Refining a minibinder against an SCP2 domain protein

The target is the SCP2 sterol-binding domain-containing protein from Amphritea sp.

Target sequence: MSDTQAMFEEMVGRFSSSAANGLDAVFQYKLDEGDAYFAAISEGDCTLGKGEHDDPSVVLLMDNQTFSEVLSGEANGMQAFMSGKIRAEGDIMLATRLETLFPVG

Starting binder sequence: SRKKLKKRKEKLKAGLEELREIKKIYAETGEITPEIFFSLLKIIHIAVKDYKKQNKMVEKLREALKKGADDFLDELEKKAKEELKEVEKELN

Predicted complex (target, then binder):
Amino acid sequence: MSDTQAMFEEMVGRFSSSAANGLDAVFQYKLDEGDAYFAAISEGDCTLGKGEHDDPSVVLLMDNQTFSEVLSGEANGMQAFMSGKIRAEGDIMLATRLETLFPVG
Amino acid sequence: SRKKLKKRKEKLKAGLEELREIKKIYAETGEITPEIFFSLLKIIHIAVKDYKKQNKMVEKLREALKKGADDFLDELEKKAKEELKEVEKELN
Repeated sequence: MSDTQAMFEEMVGRFSSSAANGLDAVFQYKLDEGDAYFAAISEGDCTLGKGEHDDPSVVLLMDNQTFSEVLSGEANGMQAFMSGKIRAEGDIMLATRLETLFPVG
Repeated sequence: SRKKLKKRKEKLKAGLEELREIKKIYAETGEITPEIFFSLLKIIHIAVKDYKKQNKMVEKLREALKKGADDFLDELEKKAKEELKEVEKELN
């Protein structure tokens, strides 16, 4: 299991079913290096997929260091979005829910 | 539908009130805090229907963080007012 895959597994393991509250959405991640991953939320569950989903609700773009730092809590996710270290395509309001869906720590 | 238009009208009105407060705070502090940034994202989302145009507005907001936000805040207010007028015409 790659370090990147392990980080996505950790993120998905943090998933808050109660925060999802009936959400059906696909969060596509694209990092600067390595494979793409997506988190698919449906019926209160979250599953990790490898590669690109056919119909993502939002695509999140960032470099690998930014992803790692936000996951660990070393960087603030909203501040990373403000500065452009995290960019979103599609439903930008879904991107604002990431902190509640996948809490830090 | 007419019910959806009424909800959009109310969101646009609330967004314009919030934008008035943001302009006051910005005039006093010169800062766009993360909380204000999030509020501006919400207003962009409701006032600008096309997501590519929304993305362009987000890039303008990022530029405004560096260069000053007065022109950006005026532009967003104009777009929200224009959209509110269009919704009100359709509710006629």

All structures here are predicted, and each verdict on binding is computed from them rather than measured.

Trial 1. The starting binder is the first baseline. In its second helix, F37 rests against the target's F81 and M82, and F38 against M93 and T96. What comes of swapping F to Y at position 37 and F to E at position 38? Result: a predicted loss. Y37 adds the target's M78, while E38 trades M93 for M78, and binder R62 loses a hydrogen bond to M82's backbone. A charge beside this greasy surface may be costly, but neither swap is tested alone.

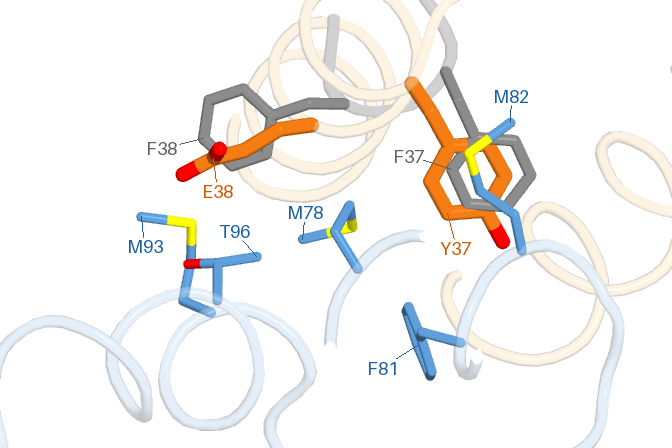
Positions 37 (F to Y) and 38 (F to E) with target M78, F81, M82, M93 and T96; close-ups show old side chains gray, new ones orange and target residues blue. These views use one predicted model apiece and draw its polar contacts as dashes; the text counts only contacts that most of the models share.

Trial 2. Binder F37 meets the target's F81 and M82, H45 touches M93, and E59, in the third helix, forms a salt bridge with R87. How do F to L at position 37, H to K at position 45 and E to D at position 59 fare? Result: the trio is predicted to weaken binding. K45 gains a salt bridge with target D91 and D59 keeps the one with R87, but L37 exchanges F81 for M78. Losing the contact between aromatic rings may outweigh the added charge pair.

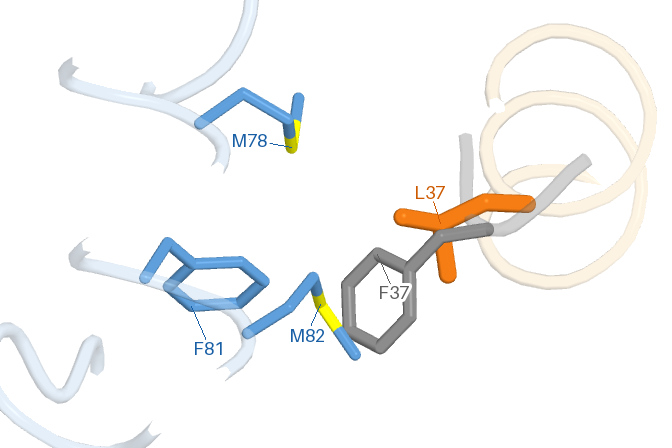
F to L at position 37, with target M78, F81 and M82.

Trial 3. Binder R62 hydrogen-bonds to the backbone of target F81, M82 and I86 and leans on M82 and G84, close to the similarly charged R87. What does R to E at position 62 do? Result: a large predicted loss. E62 only grazes F81, M82 and G84. Backbone carbonyl oxygens at the end of a helix welcome hydrogen-bond donors, and glutamate offers none, which probably matters more than relieving repulsion from R87.

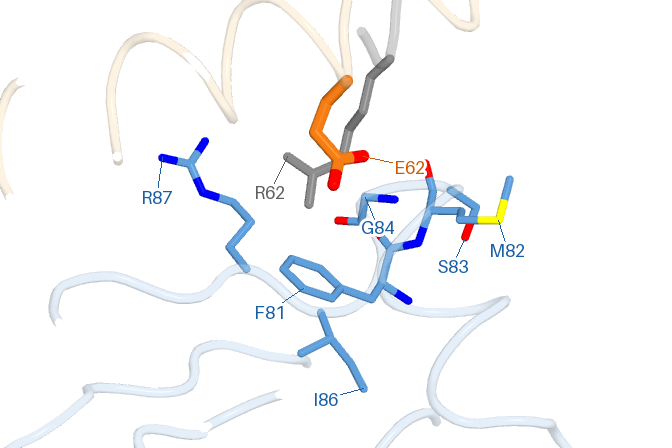
R to E at position 62, with target F81, M82, S83, G84, I86 and R87.

Trial 4. Binder K42, in the second helix, lies against target M93. Does K to N at position 42 make a difference? Result: predicted binding is essentially unchanged, and the baseline stays. N42 still touches M93, so lysine's length and charge seem dispensable here.

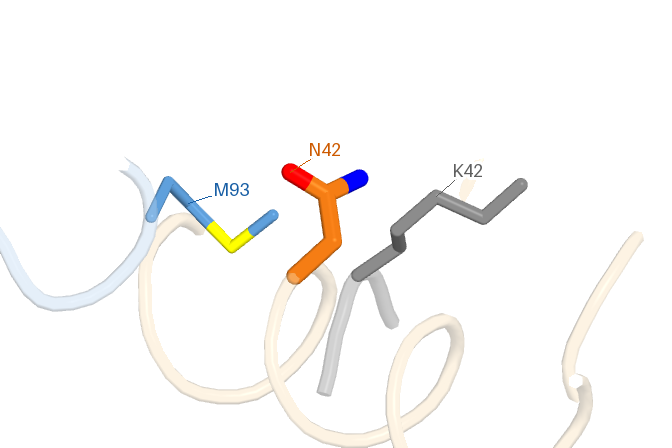
K to N at position 42, with target M93.

Trial 5. Binder H45 touches target M93, L65 in the third helix just brushes M82, and K67 has no consistent partner. What follows from H to D at position 45, L to I at position 65 and K to D at position 67? Result: a predicted gain, and all three swaps enter the baseline. I65 settles against M82, and binder N55 gains a hydrogen bond to target G90's backbone. D45 keeps M93 despite the nearby negative D91, while D67 stays out of contact. Closer packing may help, but the credit cannot be divided.

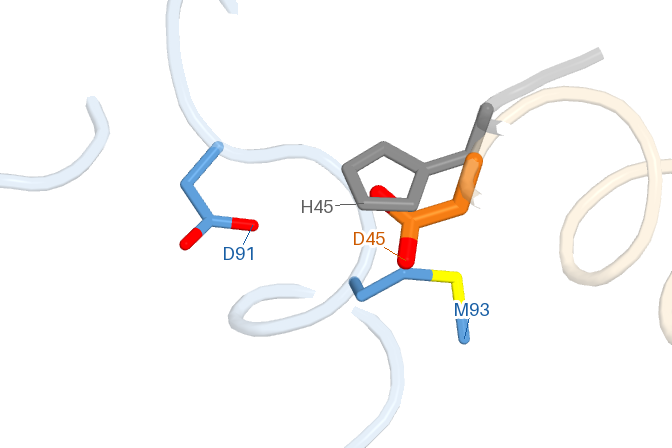
H to D at position 45, with target D91 and M93.

Trial 6. In the binder's second helix, L41 sits against target F81, and K42 now only skims M93. What happens with L to F at position 41 and K to V at position 42? Result: the pair underperforms badly in silico. F41 reaches F81, I92, M93 and T96, while V42 still skims M93. The added contacts do not explain the loss. The ring may be too bulky for this spot, though valine could also contribute.

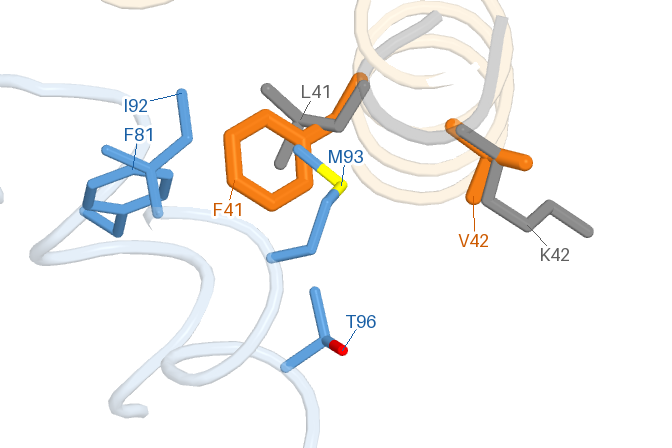
Positions 41 (L to F) and 42 (K to V), with target F81, I92, M93 and T96.

Trial 7. Binder E59 pairs with R87 on a target strand. How does E to D at position 59 fare by itself? Result: the predicted effect is neutral, so the baseline keeps E59. The shorter acid preserves the salt bridge, although binder N55 loses its bond to target G90. This suggests that the other swaps were behind the loss in trial 2.

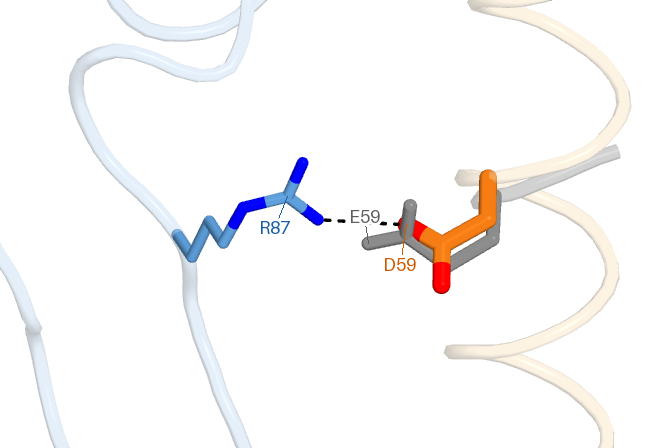
E to D at position 59, with target R87.

Trial 8. Binder L41 lies against the ring of target F81. What is the effect of L to S at position 41? Result: the swap is predicted to diminish binding sharply. S41 leaves F81 and scarcely reaches M93, and the binder's Y51 and N55 lose their hydrogen bonds to target D91 and G90. Small, polar serine probably leaves a hydrophobic space unfilled. Together with trial 6, this points to a need for a nonpolar side chain of moderate size.

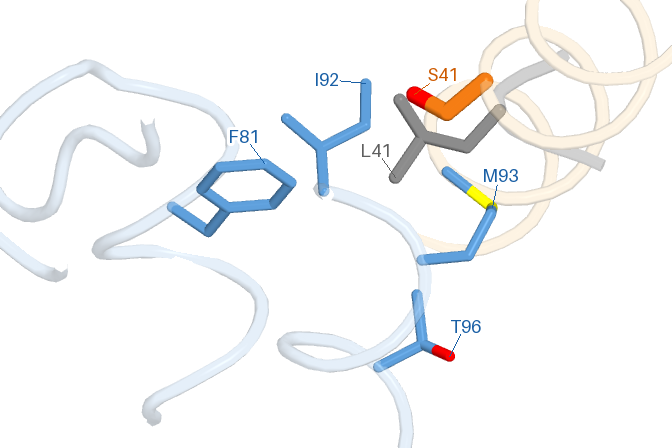
L to S at position 41, with target F81, I92, M93 and T96.

Trial 9. In the binder's third helix, Y51 covers the target's loop residues G90 and D91 and hydrogen-bonds to D91, while R62 bonds to the backbone of F81 and I86. What about Y to W at position 51 with R to D at position 62? Result: the predicted effect is strongly negative. The binder has no reliable modelled placement, so new contacts cannot be read. An acid at 62 may repeat the problem of trial 3, and removing tyrosine's hydroxyl could add to it.

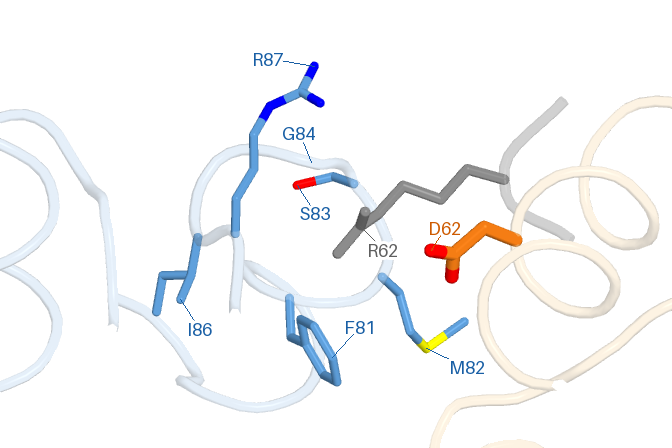
R to D at position 62, with target F81, M82, S83, G84, I86 and R87.

Trial 10. Binder I32, in a loop, grazes target M82; F37 meets M78, F81 and M82; and L41 meets F81. Where do I to L at position 32, F to I at position 37 and L to Q at position 41 lead? Result: to a large predicted loss. How this variant would sit on the target is uncertain. Removing an aromatic ring and adding a polar amide plausibly spoils the hydrophobic cover over F81, though no single swap can be blamed.

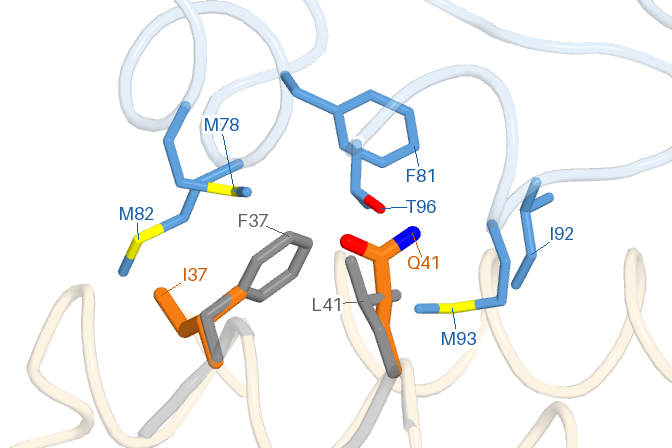
Positions 41 (L to Q) and 37 (F to I), overlaid on the baseline's pose, with target M78, F81, M82, I92, M93 and T96.

Trial 11. Binder N55 hydrogen-bonds to the backbone of target G90, and R62 to that of F81 and I86. How do N to Y at position 55 and R to M at position 62 compare with the baseline? Result: they are predicted to weaken binding greatly. Y55 rests on target I92 and M62 on M82, but the backbone bonds vanish, as does binder Y51's bond to D91. The new nonpolar contacts apparently cannot make up for them.

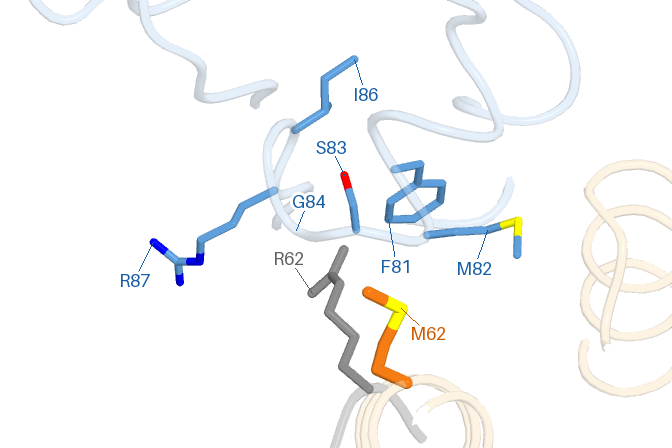
R to M at position 62, with target F81, M82, S83, G84, I86 and R87.

Trial 12. Binder P34, early in the second helix, touches Q79 and M82 on a target helix. What does P to L at position 34 bring? Result: the variant outperforms the baseline in silico and replaces it. L34 lies against M78 and M82, exchanging a polar neighbor for a greasy one. Leucine's longer reach probably suits these flexible methionines better than proline's compact ring.

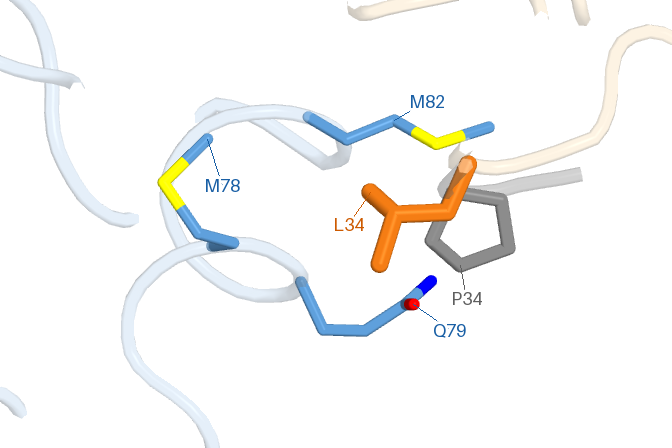
P to L at position 34, with target M78, Q79 and M82.

Trial 13. Binder R62 now bonds to the backbone of target F81, M82 and I86 and touches G84. What happens with R to N at position 62? Result: predicted binding holds about level, and R62 stays in the baseline. N62 keeps the bonds to F81 and M82 and the contact with G84. Asparagine can donate hydrogen bonds, unlike the glutamate, aspartate and methionine tried earlier, so donation seems to matter more than positive charge.

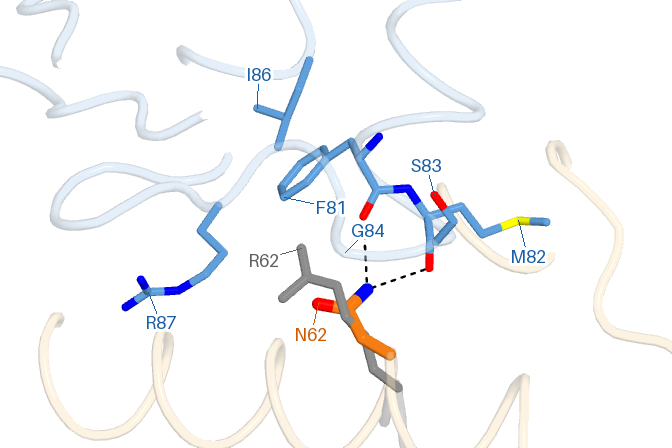
R to N at position 62, with target F81, M82, S83, G84, I86 and R87.

Trial 14. Binder L34 touches target M78 and M82, while F38 touches M78 and T96. How do L to P at position 34 and F to K at position 38 turn out? Result: the predicted effect is negative. P34 retains only M82, and K38 makes just glancing contact with M78 and T96. Undoing trial 12 could account for a loss by itself, so lysine's share is unclear.

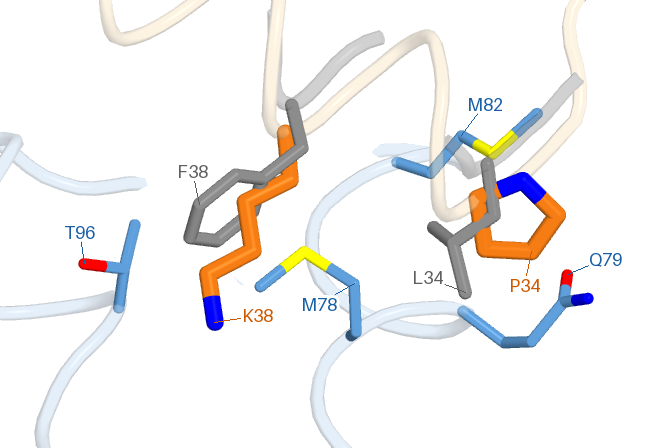
Positions 34 (L to P) and 38 (F to K), with target M78, Q79, M82 and T96.

Trial 15. With binder L34 resting on target M78 and M82, what does L to N at position 34 do? Result: it is predicted to diminish binding. N34 touches M78 and hydrogen-bonds to Q79 but gives up M82, and binder F38 loses M78. An exposed hydrogen bond competes with water, so it is probably worth less than leucine's fit against both methionines.

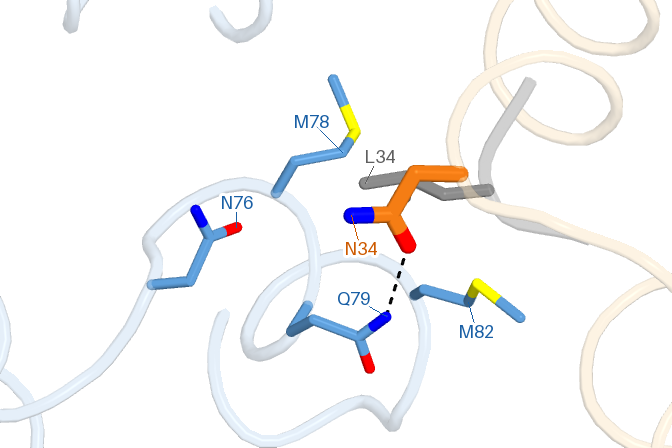
L to N at position 34, with target N76, M78, Q79 and M82.

Trial 16. Binder F38 meets target M78 and T96, while N55 touches E89 and bonds to G90's backbone. What comes of F to Q at position 38 and N to I at position 55? Result: the pair is predicted to boost binding and joins the baseline. Q38 keeps M78. I55 gives up the hydrogen bond but touches both E89 and I92, and the binder's L41, I44 and Q54 close in on target M93. Tighter packing around I92 and M93 is a plausible cause, though neither swap is isolated.

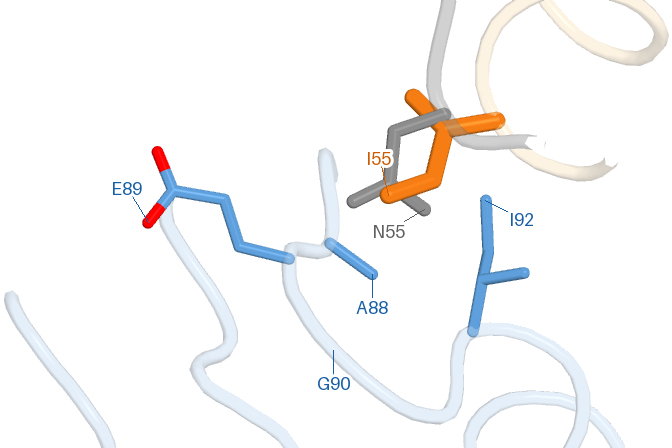
N to I at position 55, with target A88, E89, G90 and I92.

Trial 17. Binder Q38 touches target M78, and V58, in the third helix, sits against I92. What is the effect of Q to N at position 38 and V to E at position 58? Result: the variant falls far short of the baseline, a large predicted loss. N38 hardly reaches M78 or T96, E58 still meets I92, and binder I44 and Q54 lose M93. Burying a charge against I92 is a likely cost, and the shorter side chain at 38 may contribute.

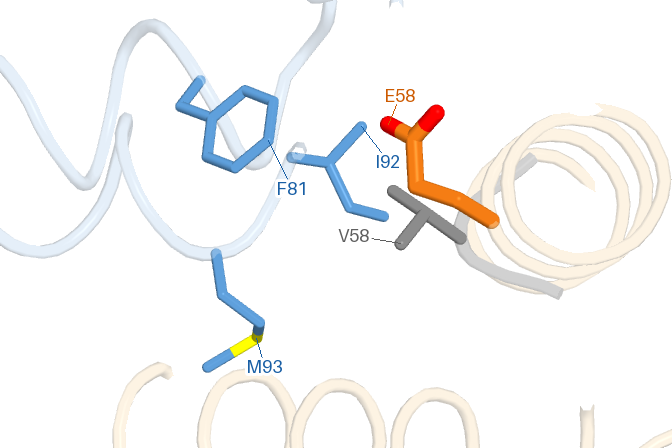
V to E at position 58, with target F81, I92 and M93.

The best design overall comes from trial 16, with a confidently modelled interface and a large predicted gain over the start. It carries L34, Q38, D45, I55, I65 and D67.

Final binder sequence: SRKKLKKRKEKLKAGLEELREIKKIYAETGEITLEIFQSLLKIIDIAVKDYKKQIKMVEKLREAIKDGADDFLDELEKKAKEELKEVEKELN

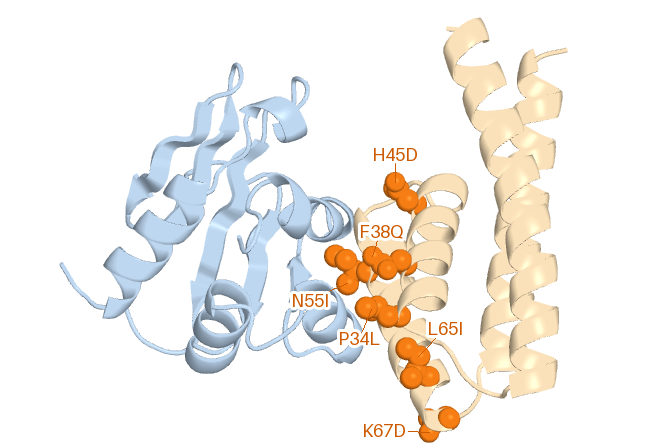
The final complex, with the target pale blue, the binder pale orange and side chains that differ from the start as orange spheres.

The predictions favor a binder that covers the target's hydrophobic M78, F81, M82, I92 and M93 with well-fitted side chains. On the binder's second helix, that means leucine at 34, phenylalanine at 37 and leucine at 41, while 38 can be glutamine. On the third, it means medium-sized nonpolar residues such as I55, V58 and I65, though the evidence for these comes from combined swaps.

They also favor a hydrogen-bond donor at binder position 62, arginine or asparagine, facing the backbone of target F81 and M82. Binder Y51, bonded to target D91, is worth keeping, although it is never swapped alone. Position 42 tolerates asparagine, and either acid serves at 59.

The clearest things to avoid are an acid at 62, a small polar residue at 41 and asparagine at 34. Extra bulk at 41 and charges at 38 or 58 are also suspect. An added salt bridge, hydrogen bond or contact does not by itself promise a predicted gain on this target.